# Annotated variants of a minibinder for a bacterial stress-response A/B barrel domain

The target is a stress-response A/B barrel domain-containing protein from Bacteria, and the binder is a 64-residue minibinder.

Target sequence: MITHVVMMKFKPEVCDNDIDELEALLDGLPDKIDEIQSYDFGRDLVGSDRSYNFALVSVFANRDTLKHYQEHPAHQVVVKKLGGMCEHIAVVDYRNAPYRQQDENEPDPLKRNDLFRRP

Starting binder sequence: QSPDEREFARIRAELKRIIKAIMAGDPEAARELEEYIRRYRDSRFWAYFRRAVERAERLLAAQQ

A model of the two together, with the target as the first chain:
């Protein structure tokens, strides 16, 4: 399974109404796009100098279903809106195993050699 | 498919069916959503579906 993470930094002129419209579009996508296995998003709460404004976390079965989602007409409507709202968009796509708990006996390479890790 | 992949898929498919029933005005949909929440709220996968469940609750409320 693949987790698709998107972080969005909005232009200064973006207002709450614009974000409300974006949220409404996103809320409807899981009903329209069958490839979406999980879909969560929200506004930043902290607002530090390093903060982005909005994030989306989504789950797909594989790279092909992610590609179908990205090409889907309903998603393209969101892409167009984001293009008008964002000065930056950052994306990470990684292999996810949400049904697997970490095995406490499994070696942690960073823990064996990491003098900078703290609980 | 692993047991965990089957469980994730089951939880997802049940919610999608219930949301479709809500949108179709099925009189049993509210009871089915309550049973679904009771069945799966303690699942390790619950966090993946929390927003979709909240949307389903809003859809039911809008039909009152």
């Amino acid at each position: 399974m693949i987790t698709h993470v998107v972080m969005m930094k909005f232009k200064p002129e973006v207002c709450d109404n614009d974000i409300d419209e974006l949220e409404a579009l996103l809320d409807g996508l899981p009903d329209k796009i069958d490839e979406i296995q999980s879909y969560d998003f929200g506004r930043d709460l902290v607002g530090s100098d390093r903060s982005y404004n909005f994030a989306l976390v989504s789950v797909f079965a594989n790279r092909d279903t992610l590609k179908h989602y990205q090409e889907h007409p309903a998603h393209q409507v969101v892409v167009k809106k984001l293009g008008g709202m964002c000065e930056h968009i950052a994306v990470v796509d990684y292999r996810n195993a949400p049904y697997r708990q970490q095995d406490e006996n499994e070696p942690d390479p960073l823990k064996r050699n990491d003098l900078f890790r703290r609980p | 498919q692993s047991p965990d992949e089957r469980e994730f898929a089951r939880i997802r498919a049940e919610l999608k069916r219930i949301i479709k029933a809500i949108m179709a005005g099925d009189p049993e949909a509210a009871r089915e959503l309550e049973e679904y929440i009771r069945r799966y709220r303690d699942s390790r996968f619950w966090a993946y579906f929390r927003r979709a469940v909240e949307r389903a609750e809003r859809l039911l409320a809008a039909q009152q």

Nothing here was tested at the bench: the structures and the effects of the changes alike are computed predictions.

## Helix 3 and the target's Asp27 to Asp31

The first variant carried one change in the binder's helix 3, Ala52 to Gln. It was predicted to improve binding over the starting design. The start had no pose the model was sure of, so there are no reliable earlier contacts to compare. In the variant, Gln52 lay against the target's Pro30, and its side chain hydrogen-bonded to the backbone of the target's Asp27. Alanine's small, nonpolar side chain cannot form such a bond, which may be part of the gain. The Gln52 design became the baseline.

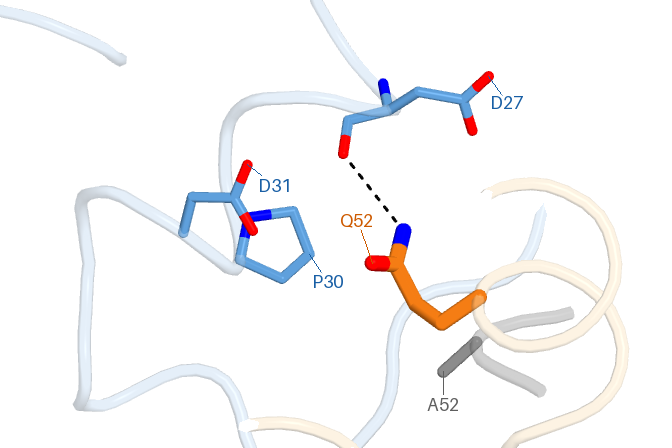
Ala52 to Gln in close-up, with the old side chain in gray, the new one in orange and the target's Asp27, Pro30 and Asp31 in blue. Only one of the repeated predictions is pictured each time, with dashes for its possible hydrogen bonds; the description keeps to bonds found in a majority of the models.

The next variant changed Arg55 to Tyr, one helical turn further along helix 3. The calculation strongly disfavored it, scoring it far below the baseline. Arg55 had been busy in the baseline: its side chain hydrogen-bonded to the backbone of the target's Asp27, packed against that residue, and formed a salt bridge (a pairing of opposite charges) with the target's Asp31. With Tyr55 the model no longer settled on a reliable pose. Tyrosine is uncharged, so it cannot replace the salt bridge, and that is a likely contributor to the loss. Arg55 stayed.

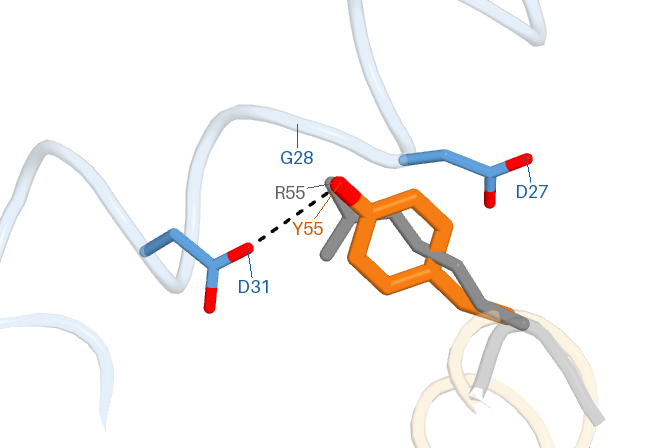
Arg55 to Tyr in close-up, with the target's Asp27, Gly28 and Asp31.

## Helix 1, the loop and the target's strands

Two changes in helix 1 came together in the next variant: Arg12 to Ala and Lys20 to Arg. The pair was predicted to improve binding. At position 12 something was given up: Arg12 had hydrogen-bonded to the backbone of the target's Asp34 and Ile36, whereas Ala12 kept only the packing against Gln37. At position 20, Lys20 had no steady partner, while Arg20 formed a salt bridge with the target's Asp34, a sensible match of opposite charges. The pose also shifted. The binder's Glu5 and Phe8 moved off the target's Tyr99, and Phe8 also left Pro98; both now packed on Met1, where Glu5 gained a hydrogen bond to the backbone. The two changes were never separated, so neither can claim the gain. Both were carried into the new baseline, alongside Gln52.

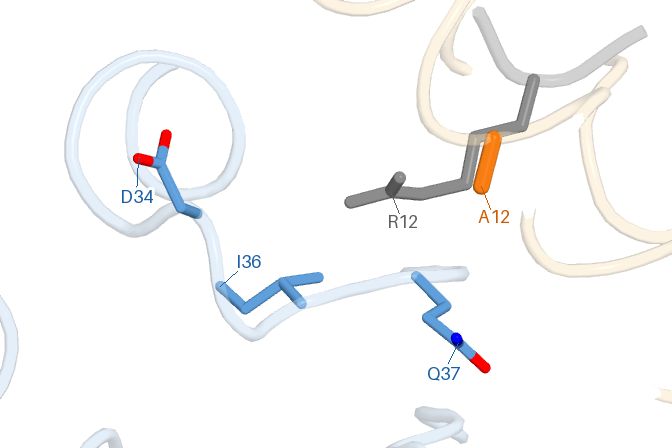
Arg12 to Ala in close-up, with the target's Asp34, Ile36 and Gln37.

Next came Arg44 to Lys, in the loop just before helix 3. It scored about level with the baseline. Arg44 had packed against the target's Tyr99, and Lys44 made only slight contact there. The change keeps the positive charge, which may be why so little was lost. With no clear advantage, it was not carried forward.

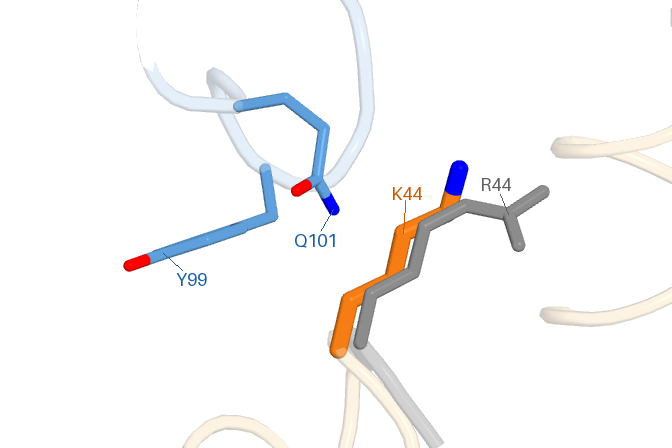
Arg44 to Lys in close-up, with the target's Tyr99 and Gln101.

The following variant returned to helix 1 with two changes, Phe8 to Leu and Ala12 to Ile. Together they were predicted to impair binding severely. In the baseline, Phe8 packed against the target's Met1, Gln37, Ser38 and Val59, and Ala12 sat against Gln37. The variant gave no trustworthy pose, so its new contacts cannot be read. Leucine is nonpolar like phenylalanine but lacks the broad aromatic ring, which may matter on this surface; still, this variant alone cannot say which change did the harm. The baseline kept Phe8 and Ala12.

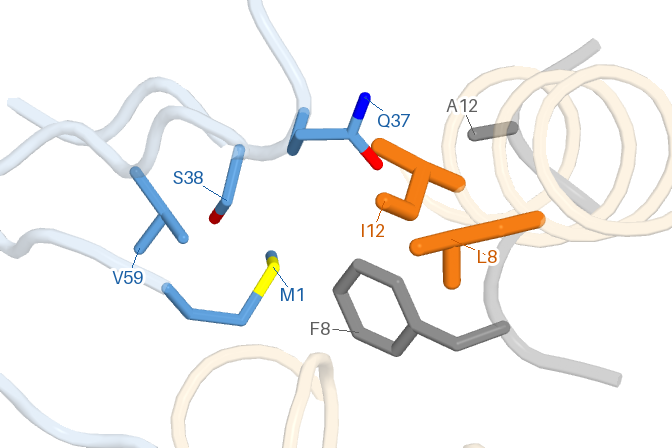
Phe8 to Leu and Ala12 to Ile in close-up, with the target's Met1, Gln37, Ser38 and Val59.

## The start of helix 3, the loop and Arg55

One change, Phe45 to Asn, was made at the start of helix 3. It was predicted to improve binding by a large margin. Phe45 had packed against the target's Tyr99. Asn45 kept that contact, added packing on Pro98, and hydrogen-bonded through its side chain to the backbone of Tyr99. A phenylalanine side chain has no polar group to do this, so the new bond is a plausible source of the gain. Nearby, Glu5 and Phe8 picked up packing on the target's Pro98 and Gln52 again packed on Pro30, while Phe8 gave up Ser38. Asn45 joined Gln52, Ala12 and Arg20 in the baseline.

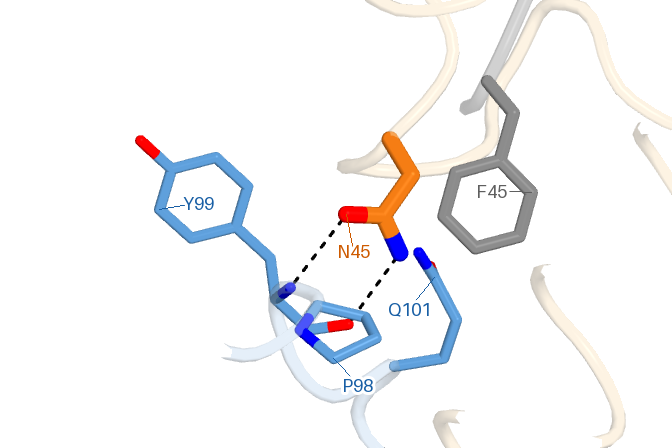
Phe45 to Asn in close-up, with the target's Pro98, Tyr99 and Gln101.

The next variant combined Asp42 to Gly, in the loop, with Arg55 to Tyr, in helix 3. It scored below the new baseline. Asp42 had made only marginal contact with the target's Gln101, and Gly42 made none that lasted. Tyr55 still packed on the target's Asp27 but lost both the hydrogen bond to its backbone and the salt bridge with Asp31. Elsewhere, the binder's Arg51 lost its salt bridge with the target's Asp40. The loss of charge pairing offers a reasonable explanation, in line with the earlier Tyr55 variant, though the share due to Gly42 is unknown. Neither change was kept.

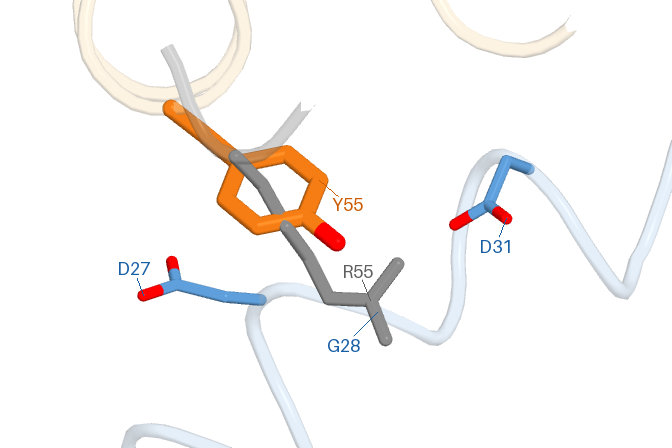
Arg55 to Tyr in close-up, with the target's Asp27, Gly28 and Asp31.

## Along helix 1

Ala12 to Ile was then tried alone on helix 1. The calculation disfavored it. Ile12 packed against the target's Gln37 just as Ala12 had, so the direct contact was not the problem. The differences lay around it: Phe8 lost its packing on the target's Val59, Arg20 its hydrogen bond to the backbone of Asp31, and Asn45 its packing on Pro98. Ile11 gained a contact with Gln101. Isoleucine is bulkier than alanine, and the extra size may have disturbed these neighbors. Ala12 remained in the baseline.

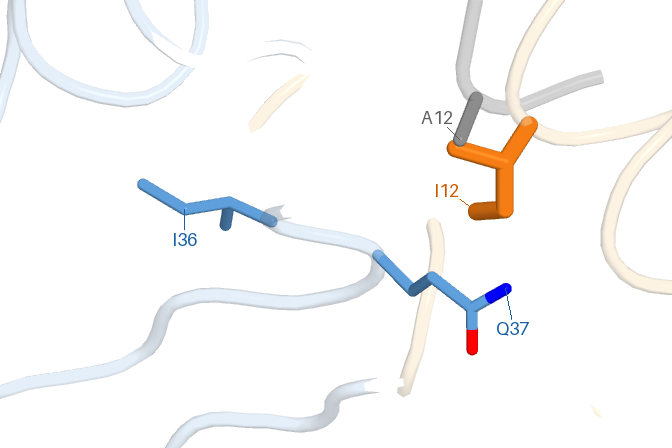
Ala12 to Ile in close-up, with the target's Ile36 and Gln37.

A single change at the neighboring contact position, Phe8 to Tyr, followed. It was predicted to destabilize the complex strongly. This is a surprise on contacts alone: Tyr8 kept the packing on the target's Met1, Gln37, Val59 and Pro98, and even added a hydrogen bond to Ser38. The one listed loss was the binder's Tyr48 packing on Ser38. Tyrosine differs from phenylalanine by a polar hydroxyl group, which may be unwelcome among these contacts, but the contacts do not account for so large a drop. Phe8 stayed.

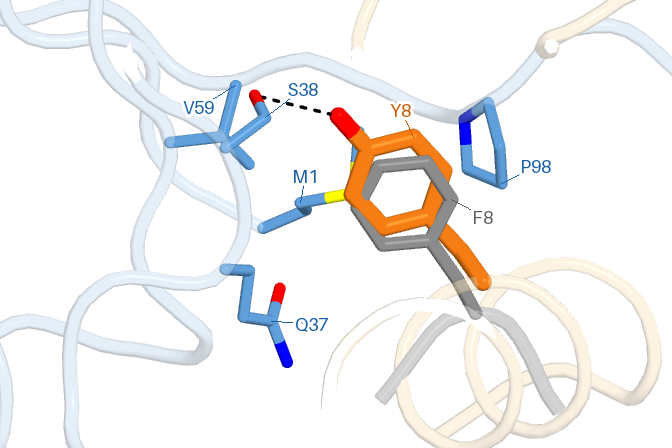
Phe8 to Tyr in close-up, with the target's Met1, Gln37, Ser38, Val59 and Pro98.

Ile19 to Leu, further along helix 1, was next. It scored far below the baseline. Both side chains only grazed the target's Asp31. The neighboring Lys16 exchanged a hydrogen bond to the backbone of Pro30 for packing on that same residue. Isoleucine and leucine are equally nonpolar and similar in size, and these small shifts do not explain the size of the effect. Ile19 was retained.

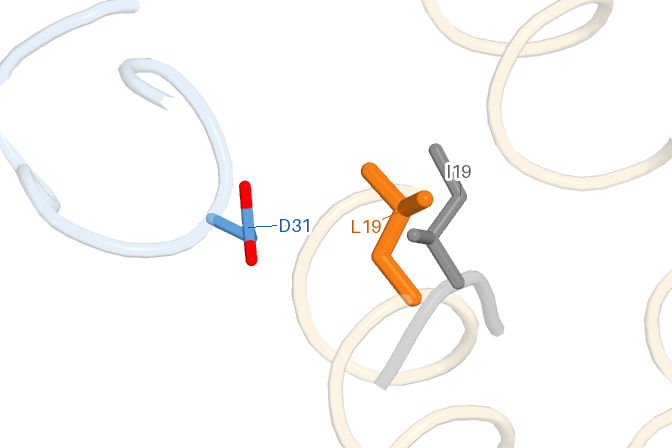
Ile19 to Leu in close-up, with the target's Asp31.

Another variant paired Phe8 to Glu, in helix 1, with Phe49 to Leu, in helix 3. The calculation disfavored the pair heavily. Phe8 had its packing on the target's Met1, Gln37, Val59 and Pro98, whereas Phe49 had only a slight contact with Gln37. No dependable pose came out of the variant. Glutamate puts a negative charge where a nonpolar ring had been, a poor substitute for that packing, but the effect of Leu49 was not isolated. Both phenylalanines stayed in the baseline.

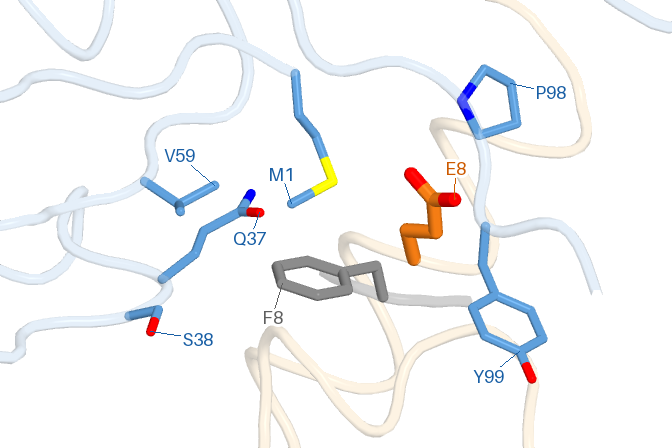
Phe8 to Glu in close-up, with the target's Met1, Gln37, Ser38, Val59, Pro98 and Tyr99.

## Met23, Glu54 and Ser43

Met23 to Leu lies near the end of helix 1. It left predicted binding essentially unchanged. Met23 and Leu23 alike touched the target's Asp31 only lightly, and Lys16 gained some packing on Pro30. Swapping one nonpolar side chain for another at so light a contact would be expected to matter little. The baseline kept Met23.

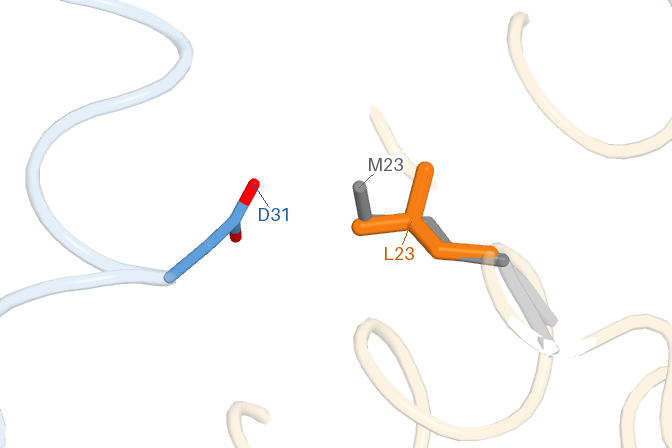
Met23 to Leu in close-up, with the target's Asp31.

Glu54 to Ser, in helix 3, also came out level with the baseline. Neither side chain had a steady contact with the target, which fits the lack of effect even though a negative charge was removed. Glu54 was left in place.

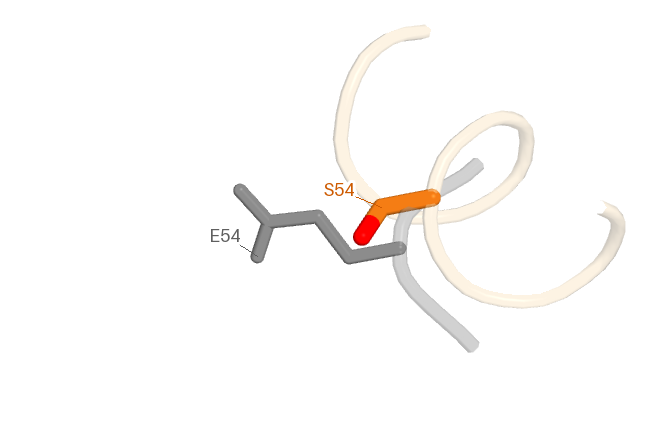
Glu54 to Ser in close-up, with no target residue near enough to be drawn.

In the loop before helix 3, Ser43 was changed to Ala. This was predicted to impair binding. Serine and alanine both made just a faint contact with the target's Gln101, so the contacts give no reason for the loss. The change does remove a polar hydroxyl group, but what that group was doing is not visible here. Ser43 stayed.

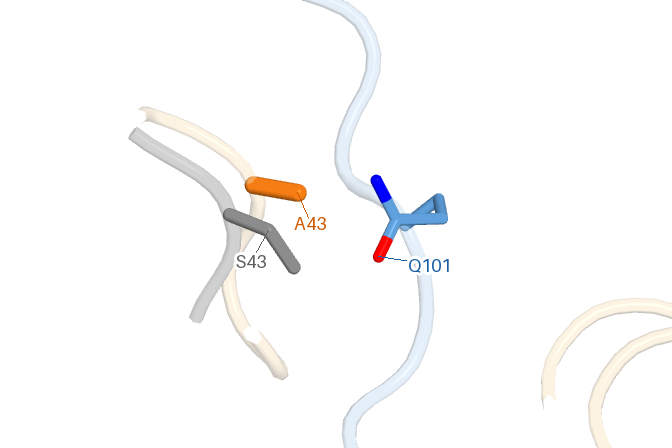
Ser43 to Ala in close-up, with the target's Gln101.

## Lys16, Gln52 and Arg55

Lys16 to Leu was a single change in the middle of helix 1. It was predicted to destabilize the complex severely. In the baseline, the Lys16 side chain hydrogen-bonded to the backbone of the target's Pro30 and Ile36 and packed against Asp34. The variant had no reliable pose. Leucine has neither the charge nor the polar group needed for those bonds, which probably contributed. Lys16 was kept.

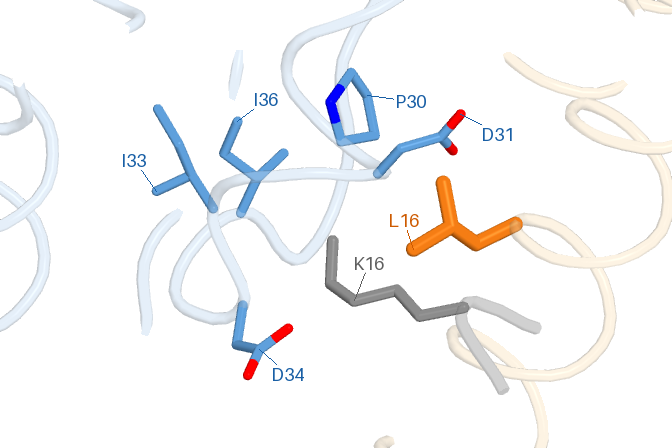
Lys16 to Leu in close-up, with the target's Pro30, Asp31, Ile33, Asp34 and Ile36.

The same position changed again in a variant with two helix 1 changes, Ala9 to Leu and Lys16 to His. It scored below the baseline. Here the binder settled in a different pose. Ala9 had made slight contact with the target's Gln37, but Leu9 packed on Glu21 and Leu25. His16 packed on the target's Glu23, Ala24 and Asp27, leaving behind the hydrogen bonds Lys16 had made. Because the whole binder moved, and two changes came together, the loss cannot be assigned to either one. The baseline was unchanged.

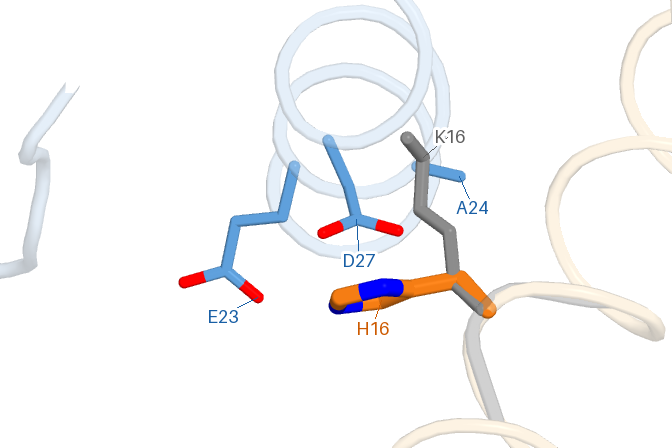
Lys16 to His in close-up, with the old binder laid onto the new pose and the target's Glu23, Ala24 and Asp27.

Finally, two helix 3 changes were combined: Gln52 to Gly and Arg55 to Tyr. The calculation disfavored them by a wide margin. The baseline's Gln52 packed on the target's Pro30, while Arg55 held Asp27 and Asp31 through its hydrogen bond and salt bridge. The variant had no pose to rely on. Glycine has no side chain to pack with and tyrosine no charge to pair, so both losses may have counted, in unknown proportion. Gln52 and Arg55 remained.

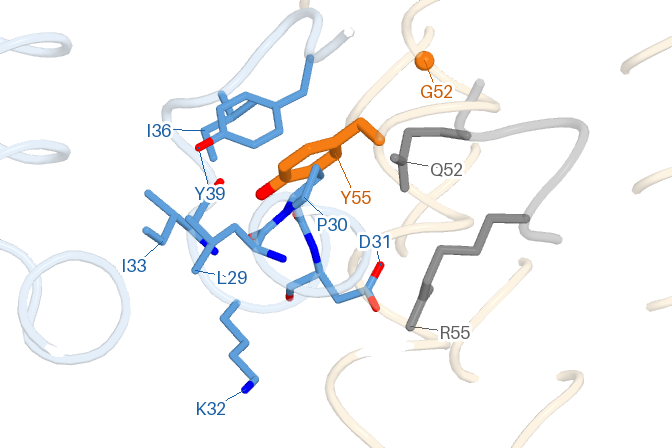
Gln52 to Gly and Arg55 to Tyr in close-up, laid onto the earlier design's pose, with target residues including Pro30, Asp31, Ile33 and Tyr39.

## The best design and what this target wants

The best design overall was the one carrying Ala52 to Gln, Arg12 to Ala, Lys20 to Arg and Phe45 to Asn. It scored far above the start, with a confidently predicted interface.

Final binder sequence: QSPDEREFARIAAELKRIIRAIMAGDPEAARELEEYIRRYRDSRNWAYFRRQVERAERLLAAQQ

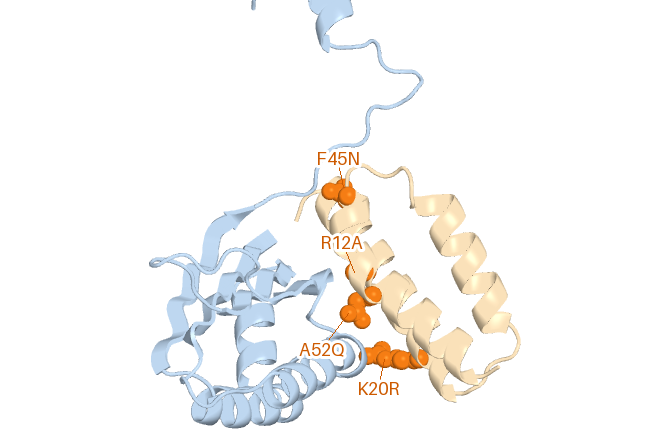
The whole final complex, with the target in pale blue, the binder in pale orange and the side chains that differ from the start as orange spheres.

The predictions favor a binder that meets the target's acidic stretch, Asp27 to Asp34, with positive charge. Arg55 is the best-supported case: tyrosine there was disfavored alone and in both combinations. Arg20, paired with Asp34, fits the same pattern, although it arrived together with Ala12. Lys16 appears to need a side chain that is both charged and able to hydrogen-bond; leucine alone was heavily disfavored, and histidine did poorly alongside a second change.

Near Met1, Gln37, Val59 and Pro98, the predictions favor a nonpolar aromatic ring at position 8. Tyrosine alone was strongly disfavored, while leucine and glutamate failed only in combinations. Beside it, position 12 seems to want something small: isoleucine was disfavored alone.

Against the Pro98 to Gln101 loop, a compact polar side chain at position 45 was much preferred to phenylalanine, and position 44 tolerated either arginine or lysine in an earlier baseline. At position 52, glutamine was preferred to alanine; glycine was tested only alongside Tyr55.

What to avoid, then, is removing charge opposite the aspartates, adding polarity at position 8, or adding bulk at position 12. Ile19 and Ser43 are also best left alone, though the contacts do not show why. Met23 and Glu54 look more forgiving, at least toward the single change tried at each.